# Design review of a minibinder against ribosomal protein uL22

The starting design was an 89-residue helical minibinder set against large ribosomal subunit protein uL22 from Deinococci. All structures, and all gains, losses and neutral effects, were computed rather than measured.

Target sequence: MTAPEQTYRNKKQRKQQHKLRRPGYAIAKYVRMSPRKVRLVVDVIRGKSVAEAEDLLRFIPRAASEPVAKVLKSAKSNAINNDEMLEDRLVVAAAYVDAGPTLKRLLPRARGSANIIKKRTSHITIIVAERESLSRKGS

Starting binder sequence: SLRLTLFQVMVANFADYIDSAEEPVTPEEFKEFADEVRGTLIRRLREMGYPPELGDYVDSLIALSYRLIDEYGSAERALRRLMELVASQ

This is the structural model for those sequences.
């Protein structure tokens, strides 16, 4: 049986529905790591249980994994503390990376010319939720 | 799957290494790093009690990495190919 999509008639109901559908949210902005590197790291954990994701991050060098691990921990804590979710039911429902600003630095080079060194940044978003069988209005 | 996860982890390790290098990674350095990744992955699989056939799969991933760096002669191109292959899974 397909759950009906509910159409909300007023602003208050839409806001409350939106809030209830995104528990366990965390974001880290301006992380000094390129989006390519961070995306590869978050791809490892997307869709995994939180416990499995934490274990898998130990296979990746700390410099690359630590920012992702911190966001995951924050998302996990938010889900447990704010929404009373059970830790062993949590999965990484969404994990994605947006490019942040690129910092440009002019550095002298041994080759006799100055080069622009680009330092990329990332915004990391992780959303944890209880596993799919928890859906109350899923199709 | 565990196999896809291992592939993703290996590619993330290569990307971290290559993106962190101040100078372009040479094919020889790429292979040395591949051997290091192999050792790390095998050790951690053993510590976590994963099945021995995952070690054979890790060996196949390292062999693939060797073939790609030999084919392209460029760590950046080999990494791009690895990223394409893992994404196609």
């Amino acid at each position: 049986m397909t759950a009906p999509e509910q159409t909300y008639r007023n602003k208050k109901q839409r806001k409350q529905q939106h809030k209830l559908r995104r528990p366990g949210y965390a974001i880290a902005k301006y992380v000094r790591m390129s989006p390519r590197k961070v995306r590869l790291v978050v791809d490892v954990i997307r869709g995994k249980s939180v416990a499995e994701a934490e274990d898998l991050l130990r296979f990746i060098p700390r410099a690359a994994s630590e920012p992702v691990a911190k966001v995951l921990k924050s998302a996990k804590s938010n889900a447990i503390n704010n929404d009373e979710m059970l830790e062993d039911r949590l999965v990484v429902a969404a994990a994605y990376v947006d490019a942040g600003p690129t910092l440009k630095r002019l550095l002298p080079r041994a080759r006799g010319s100055a080069n622009i060194i680009k330092k990329r940044t990332s915004h990391i978003t992780i959303i944890v939720a209880e596993r799919e069988s928890l859906s109350r209005k899923g199709s | 799957s565990l196999r896809l996860t291992l592939f993703q982890v290996m590619v993330a390790n290569f990307a971290d290494y290559i993106d962190s290098a101040e100078e372009p990674v040479t094919p020889e350095e790429f292979k040395e790093f591949a051997d290091e990744v192999r050792g790390t992955l095998i050790r951690r699989l053993r510590e976590m009690g994963y099945p021995p056939e995952l070690g054979d799969y890790v060996d196949s991933l390292i062999a693939l990495s060797y073939r790609l760096i030999d084919e392209y002669g460029s760590a950046e191109r080999a990494l791009r190919r690895l990223m394409e292959l893992v994404a196609s899974q």

Binder helix 1 lay across a hydrophobic patch formed by target L40, V44, L56 and I60, while helix 2 covered target F59. At the basic edge of the site, binder D16 formed a salt bridge with target K37, and binder D19 and E76 both paired with target R36. Each trial made one or more swaps in the incumbent, the best binder up to that point.

Trial 1. V11L changed a helix 1 valine that rested against target L40. Predicted affinity increased over the starting design, and the variant became the incumbent. Leucine touched the same residue, probably fitting it better with its longer reach. Helix 1 also gained contacts with target D43, I60 and P61, although binder R44 lost its hydrogen bond to the backbone of target R58.

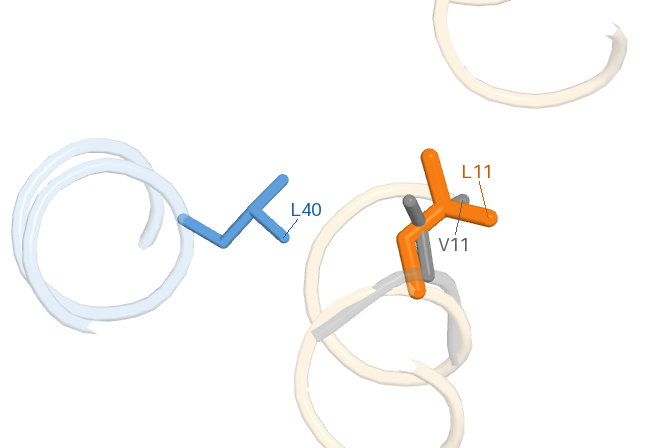
V11L beside target L40, with the old side chain gray, the new one orange and the target blue. Each close-up shows one of several predicted models, with close polar atoms joined by dashes; only those that persist from model to model count as bonds in the text.

Trial 2. Q8R+D16M replaced two helix 1 residues: Q8, which touched target D43, and D16, which paired with target K37 and touched P61 and A64. The computed binding call was a large loss. The variant could not be placed reliably on the target, leaving no contacts to show which swap was responsible.

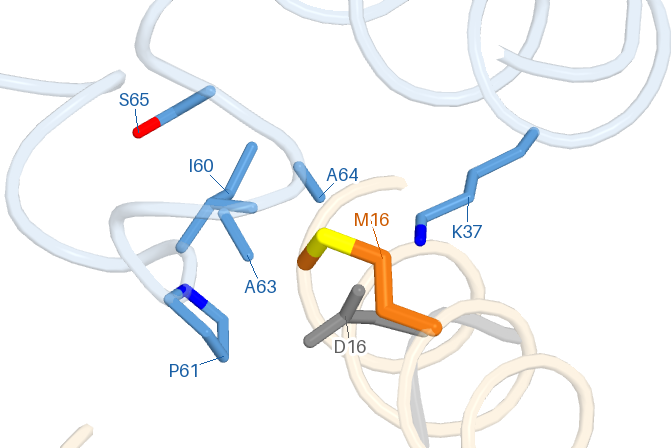
D16M overlaid on the incumbent's pose, near target K37, P61 and A64.

Trial 3. D16H+Y50W changed the same aspartate and a loop tyrosine that had no consistent target contact. Modelled binding showed a large gain over the incumbent, and both swaps were carried forward. H16 hydrogen-bonded to target K37 and stayed against P61 and A64, while W50 reached target L56. Histidine may have preserved a useful polar contact while tryptophan buried more hydrophobic surface, but neither was tested alone.

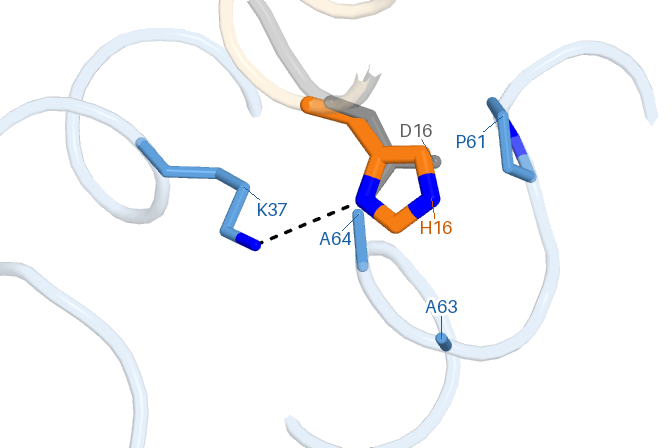
D16H among target K37, P61, A63 and A64.

Trial 4. D19P replaced a helix 1 aspartate that hydrogen-bonded to target S34 and formed a salt bridge with target R36. Predicted affinity decreased relative to the incumbent. Proline made no lasting contact, and binder H16 lost its hold on target K37. Removing the charge and disturbing the helical backbone could both have contributed.

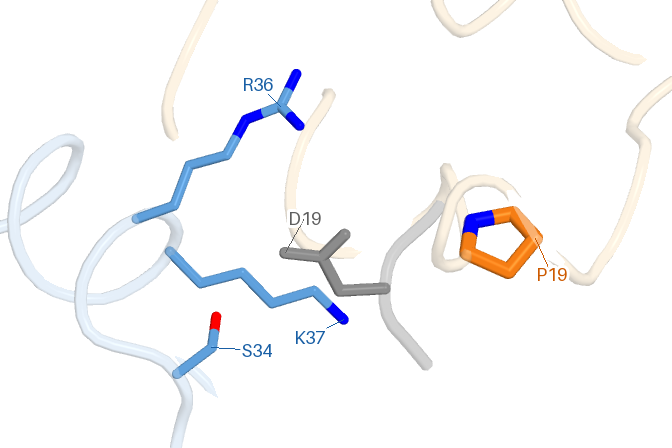
D19P beside target S34, R36 and K37.

Trial 5. R44L changed a helix 2 arginine that leaned on target F59. The computed binding call was a gain, and L44 joined the incumbent. Leucine contacted target L56 as well as F59, and binder T40 and R43 also settled against that ring. Binder D19 gained a contact with target K37 as H16 lost its hydrogen bond there. A nonpolar side chain probably suited this hydrophobic surface better than a charged one.

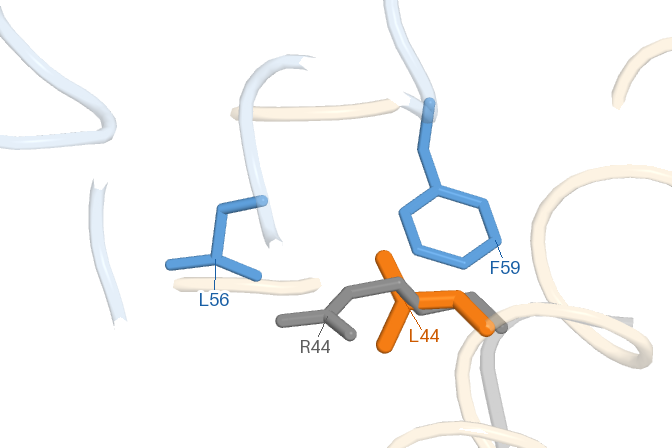
R44L facing target L56 and F59.

Trial 6. T5I replaced a helix 1 threonine that hydrogen-bonded to target K48 and lay against both K48 and L56. Modelled binding was about level with the incumbent, which kept T5. Isoleucine touched both residues without the hydrogen bond, and a few contacts elsewhere lapsed. The bond appeared dispensable, or was offset by the extra nonpolar surface.

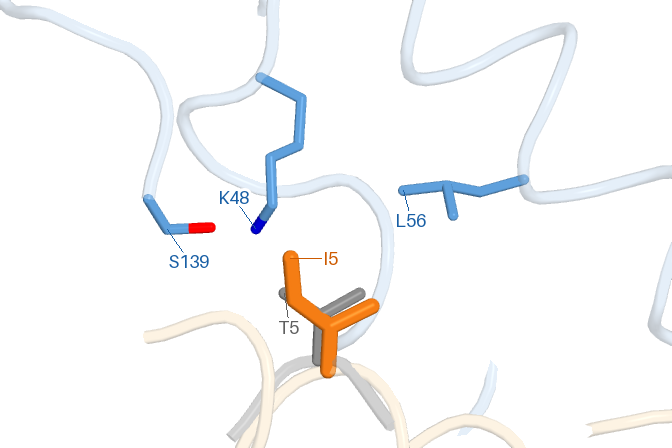
T5I near target K48, L56 and S139.

Trial 7. Q8M+N13H changed two helix 1 amides: Q8, against target D43 and V44, and N13, hydrogen-bonded to the backbone of target F59. Predicted affinity fell sharply. The new residues kept those contacts, and H13 added target P61. However, binder A12 lost target L40 and I60, and binder H16 lost target A64. One or both swaps may have disturbed the seating of the helix.

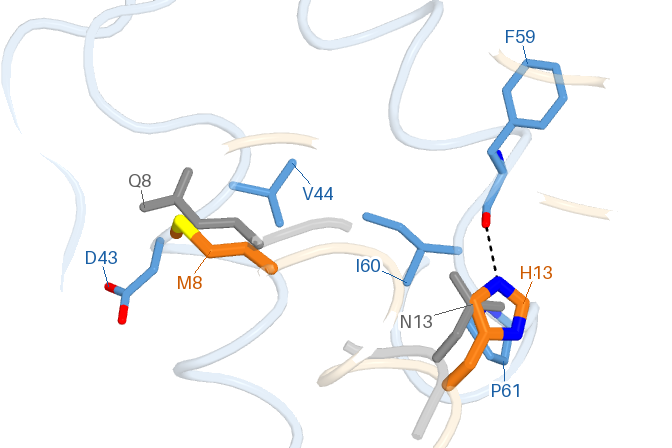
Q8M+N13H with target D43, V44, F59, I60 and P61.

Trial 8. V9Y replaced a helix 1 valine in contact with target V44. The computed binding call was a large loss. No dependable bound arrangement emerged, plausibly because tyrosine was too bulky for the space between the helix and the target.

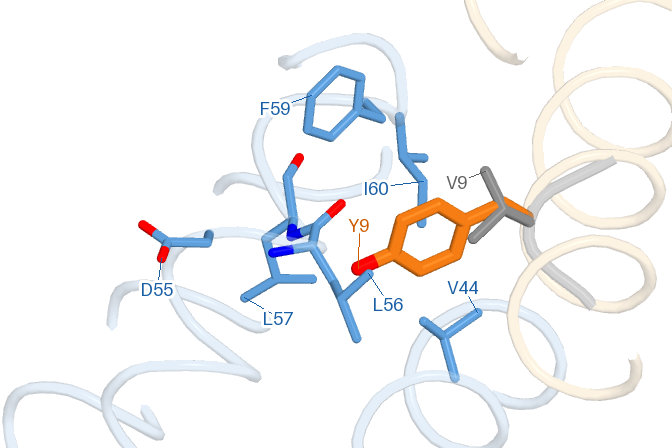
V9Y overlaid on the incumbent's pose, near target V44, L56, F59 and I60.

Trial 9. V9L+A12M changed that valine and the helix 1 alanine nestled among target L40, V41 and I60. Modelled binding showed a loss relative to the incumbent. Both new residues kept the old contacts, and L9 added target I60, but binder Q8 lost target V44 and binder L44 lost target L56. The added bulk may have held neighbouring side chains away from the surface.

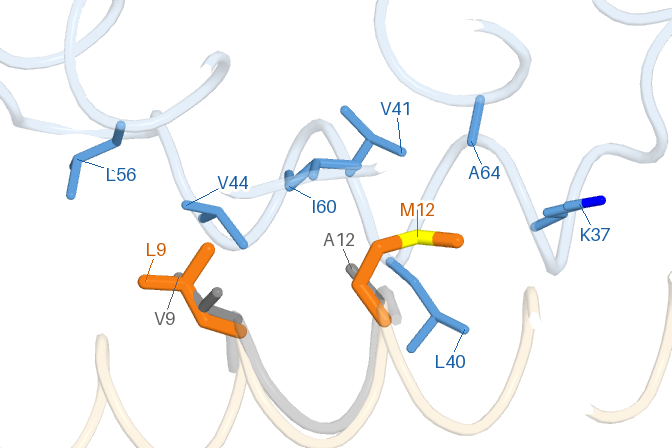
V9L+A12M facing target L40, V41, V44 and I60.

Trial 10. V9I+E76K changed the valine beside target V44 and the helix 4 glutamate paired with target R36. Predicted affinity decreased greatly. The binder shifted position, with I9 now touching target P23 and K76 finding no stable partner. The charge reversal was a plausible cause, though this trial could not separate the swaps.

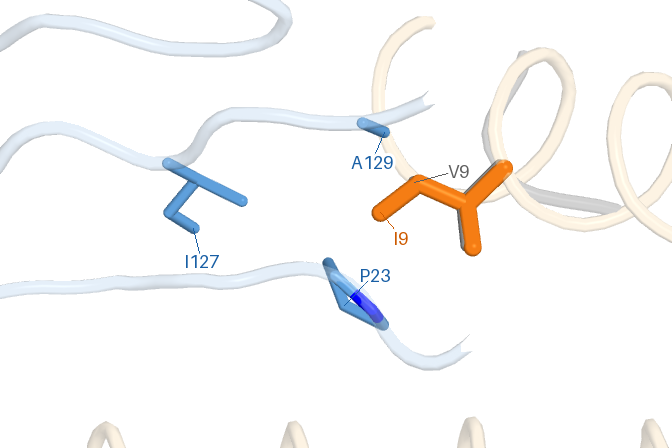
V9I near target P23, I127 and A129, with the incumbent overlaid on the variant's pose.

Trial 11. E76K alone put lysine in place of the glutamate that paired with target R36. The computed binding call was a large loss. The binder had no reliable placement, probably because attraction to the arginine had become repulsion. This swap could therefore account for the previous result, leaving the effect of V9I unknown.

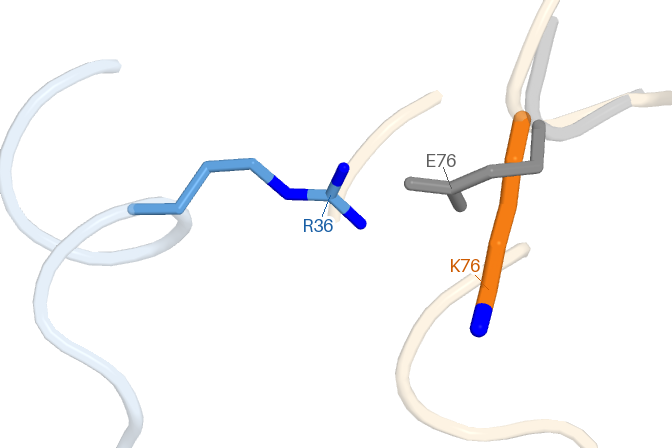
E76K overlaid on the incumbent's pose, beside target R36.

Trial 12. M48V+M83W replaced a helix 2 methionine touching target D55 and L56 and a helix 4 methionine touching target R36 and L40. Modelled binding was roughly at parity with the incumbent, and neither swap was kept. V48 contacted target F59 instead, while W83 retained the old partners. Both positions seemed tolerant, unless opposing effects cancelled.

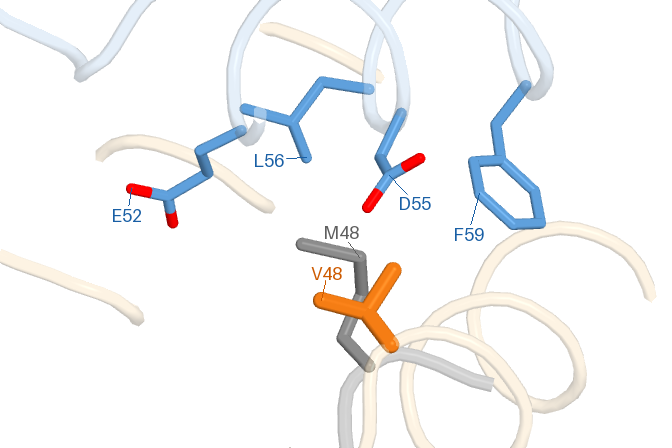
M48V near target E52, D55, L56 and F59.

Trial 13. E47W changed a helix 2 glutamate that formed a salt bridge with target R58 and touched F59. Predicted affinity was about maintained, and E47 stayed. Tryptophan lay against target D55, R58 and F59, while binder R43 lost its contact with that phenylalanine. Broader packing may have just compensated for the missing salt bridge.

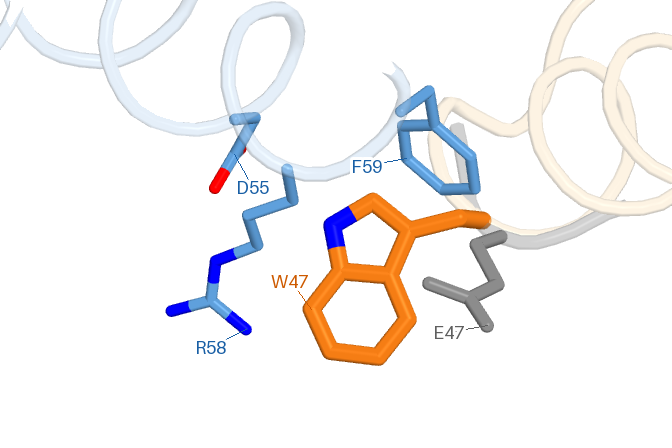
E47W beside target D55, R58 and F59.

Trial 14. M48H replaced the methionine lying against target D55 and L56. The computed binding call was essentially no change, so the incumbent stood. Histidine kept target D55 and traded L56 for F59, while binder D19 lost contact with target K37. This again suggested that position 48 accepted varied chemistry.

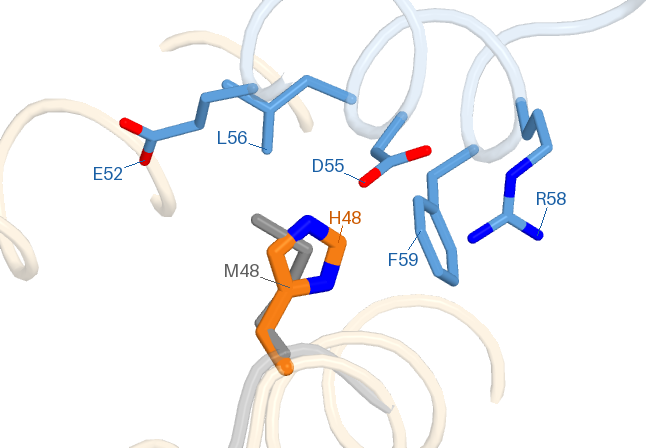
M48H near target D55, L56, R58 and F59.

Trial 15. A12S added a hydroxyl to the alanine facing target L40, V41 and I60. Modelled binding showed a large loss relative to the incumbent. No trustworthy complex was obtained. The likely cost was burying a polar group among hydrophobic side chains that offered it no hydrogen bond.

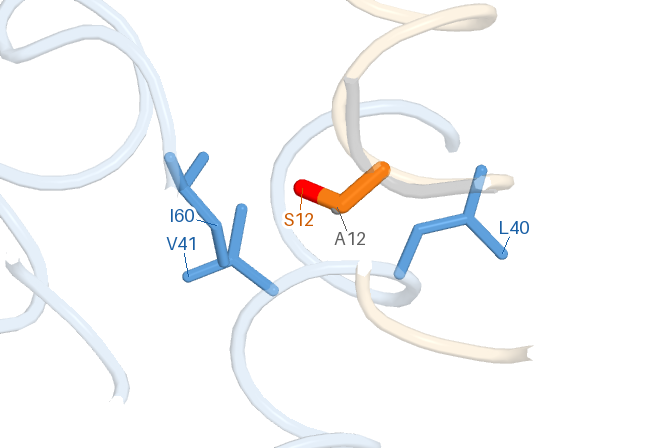
A12S overlaid on the incumbent's pose, among target L40, V41 and I60.

Trial 16. L44P changed the helix 2 leucine resting on target L56 and F59. Predicted affinity dropped steeply. The variant's position on the target was uncertain. Proline lacks the backbone hydrogen-bond donor that a helix uses, so it probably distorted helix 2 as well as removing the leucine's contacts.

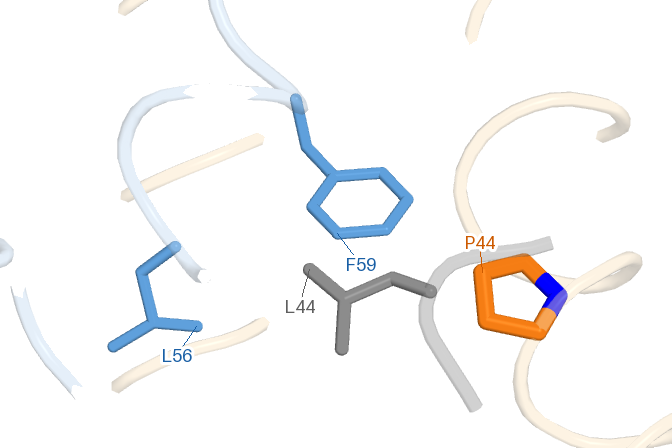
L44P overlaid on the incumbent's pose, beside target L56 and F59.

The best design was V11L+D16H+R44L+Y50W, reached in trial 5. Its predicted binding was far better than that of the starting design, and its interface was modelled with confidence.

Final binder sequence: SLRLTLFQVMLANFAHYIDSAEEPVTPEEFKEFADEVRGTLIRLLREMGWPPELGDYVDSLIALSYRLIDEYGSAERALRRLMELVASQ

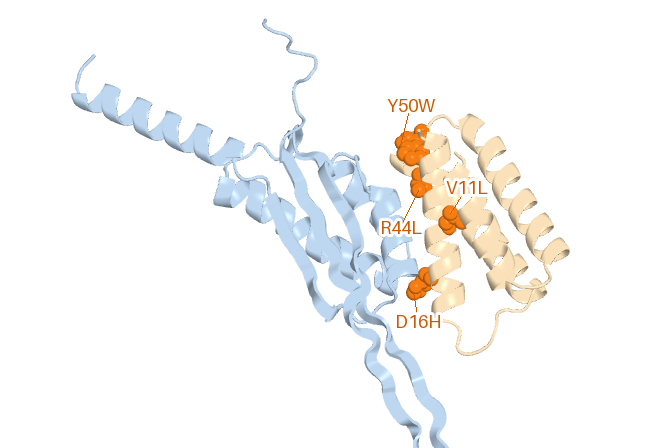
The final complex, with the target pale blue, the binder pale orange and the side chains that differ from the start as orange spheres.

The predictions favored a closely seated helix 1, with a small nonpolar alanine at binder position 12 against target L40, V41 and I60, valine at 9 against target V44, and leucine at 11 against target L40. Beside it, they favored hydrophobic cover for target L56 and F59 from leucine at binder position 44. Binder W50 on target L56 and binder H16 by target P61 and A64 were favored as a pair. Target R36 called for acidic partners at binder position 76 and probably 19.

Binder positions 5, 47, 48 and probably 83 tolerated the swaps tried, without a predicted gain. Binder Q8 and N13 were safest left alone, though that evidence came only from paired swaps. The predictions argued against tyrosine at 9, enlarging 9 and 12 together, a polar group at 12, a positive charge at 76, and proline in the contacting helices.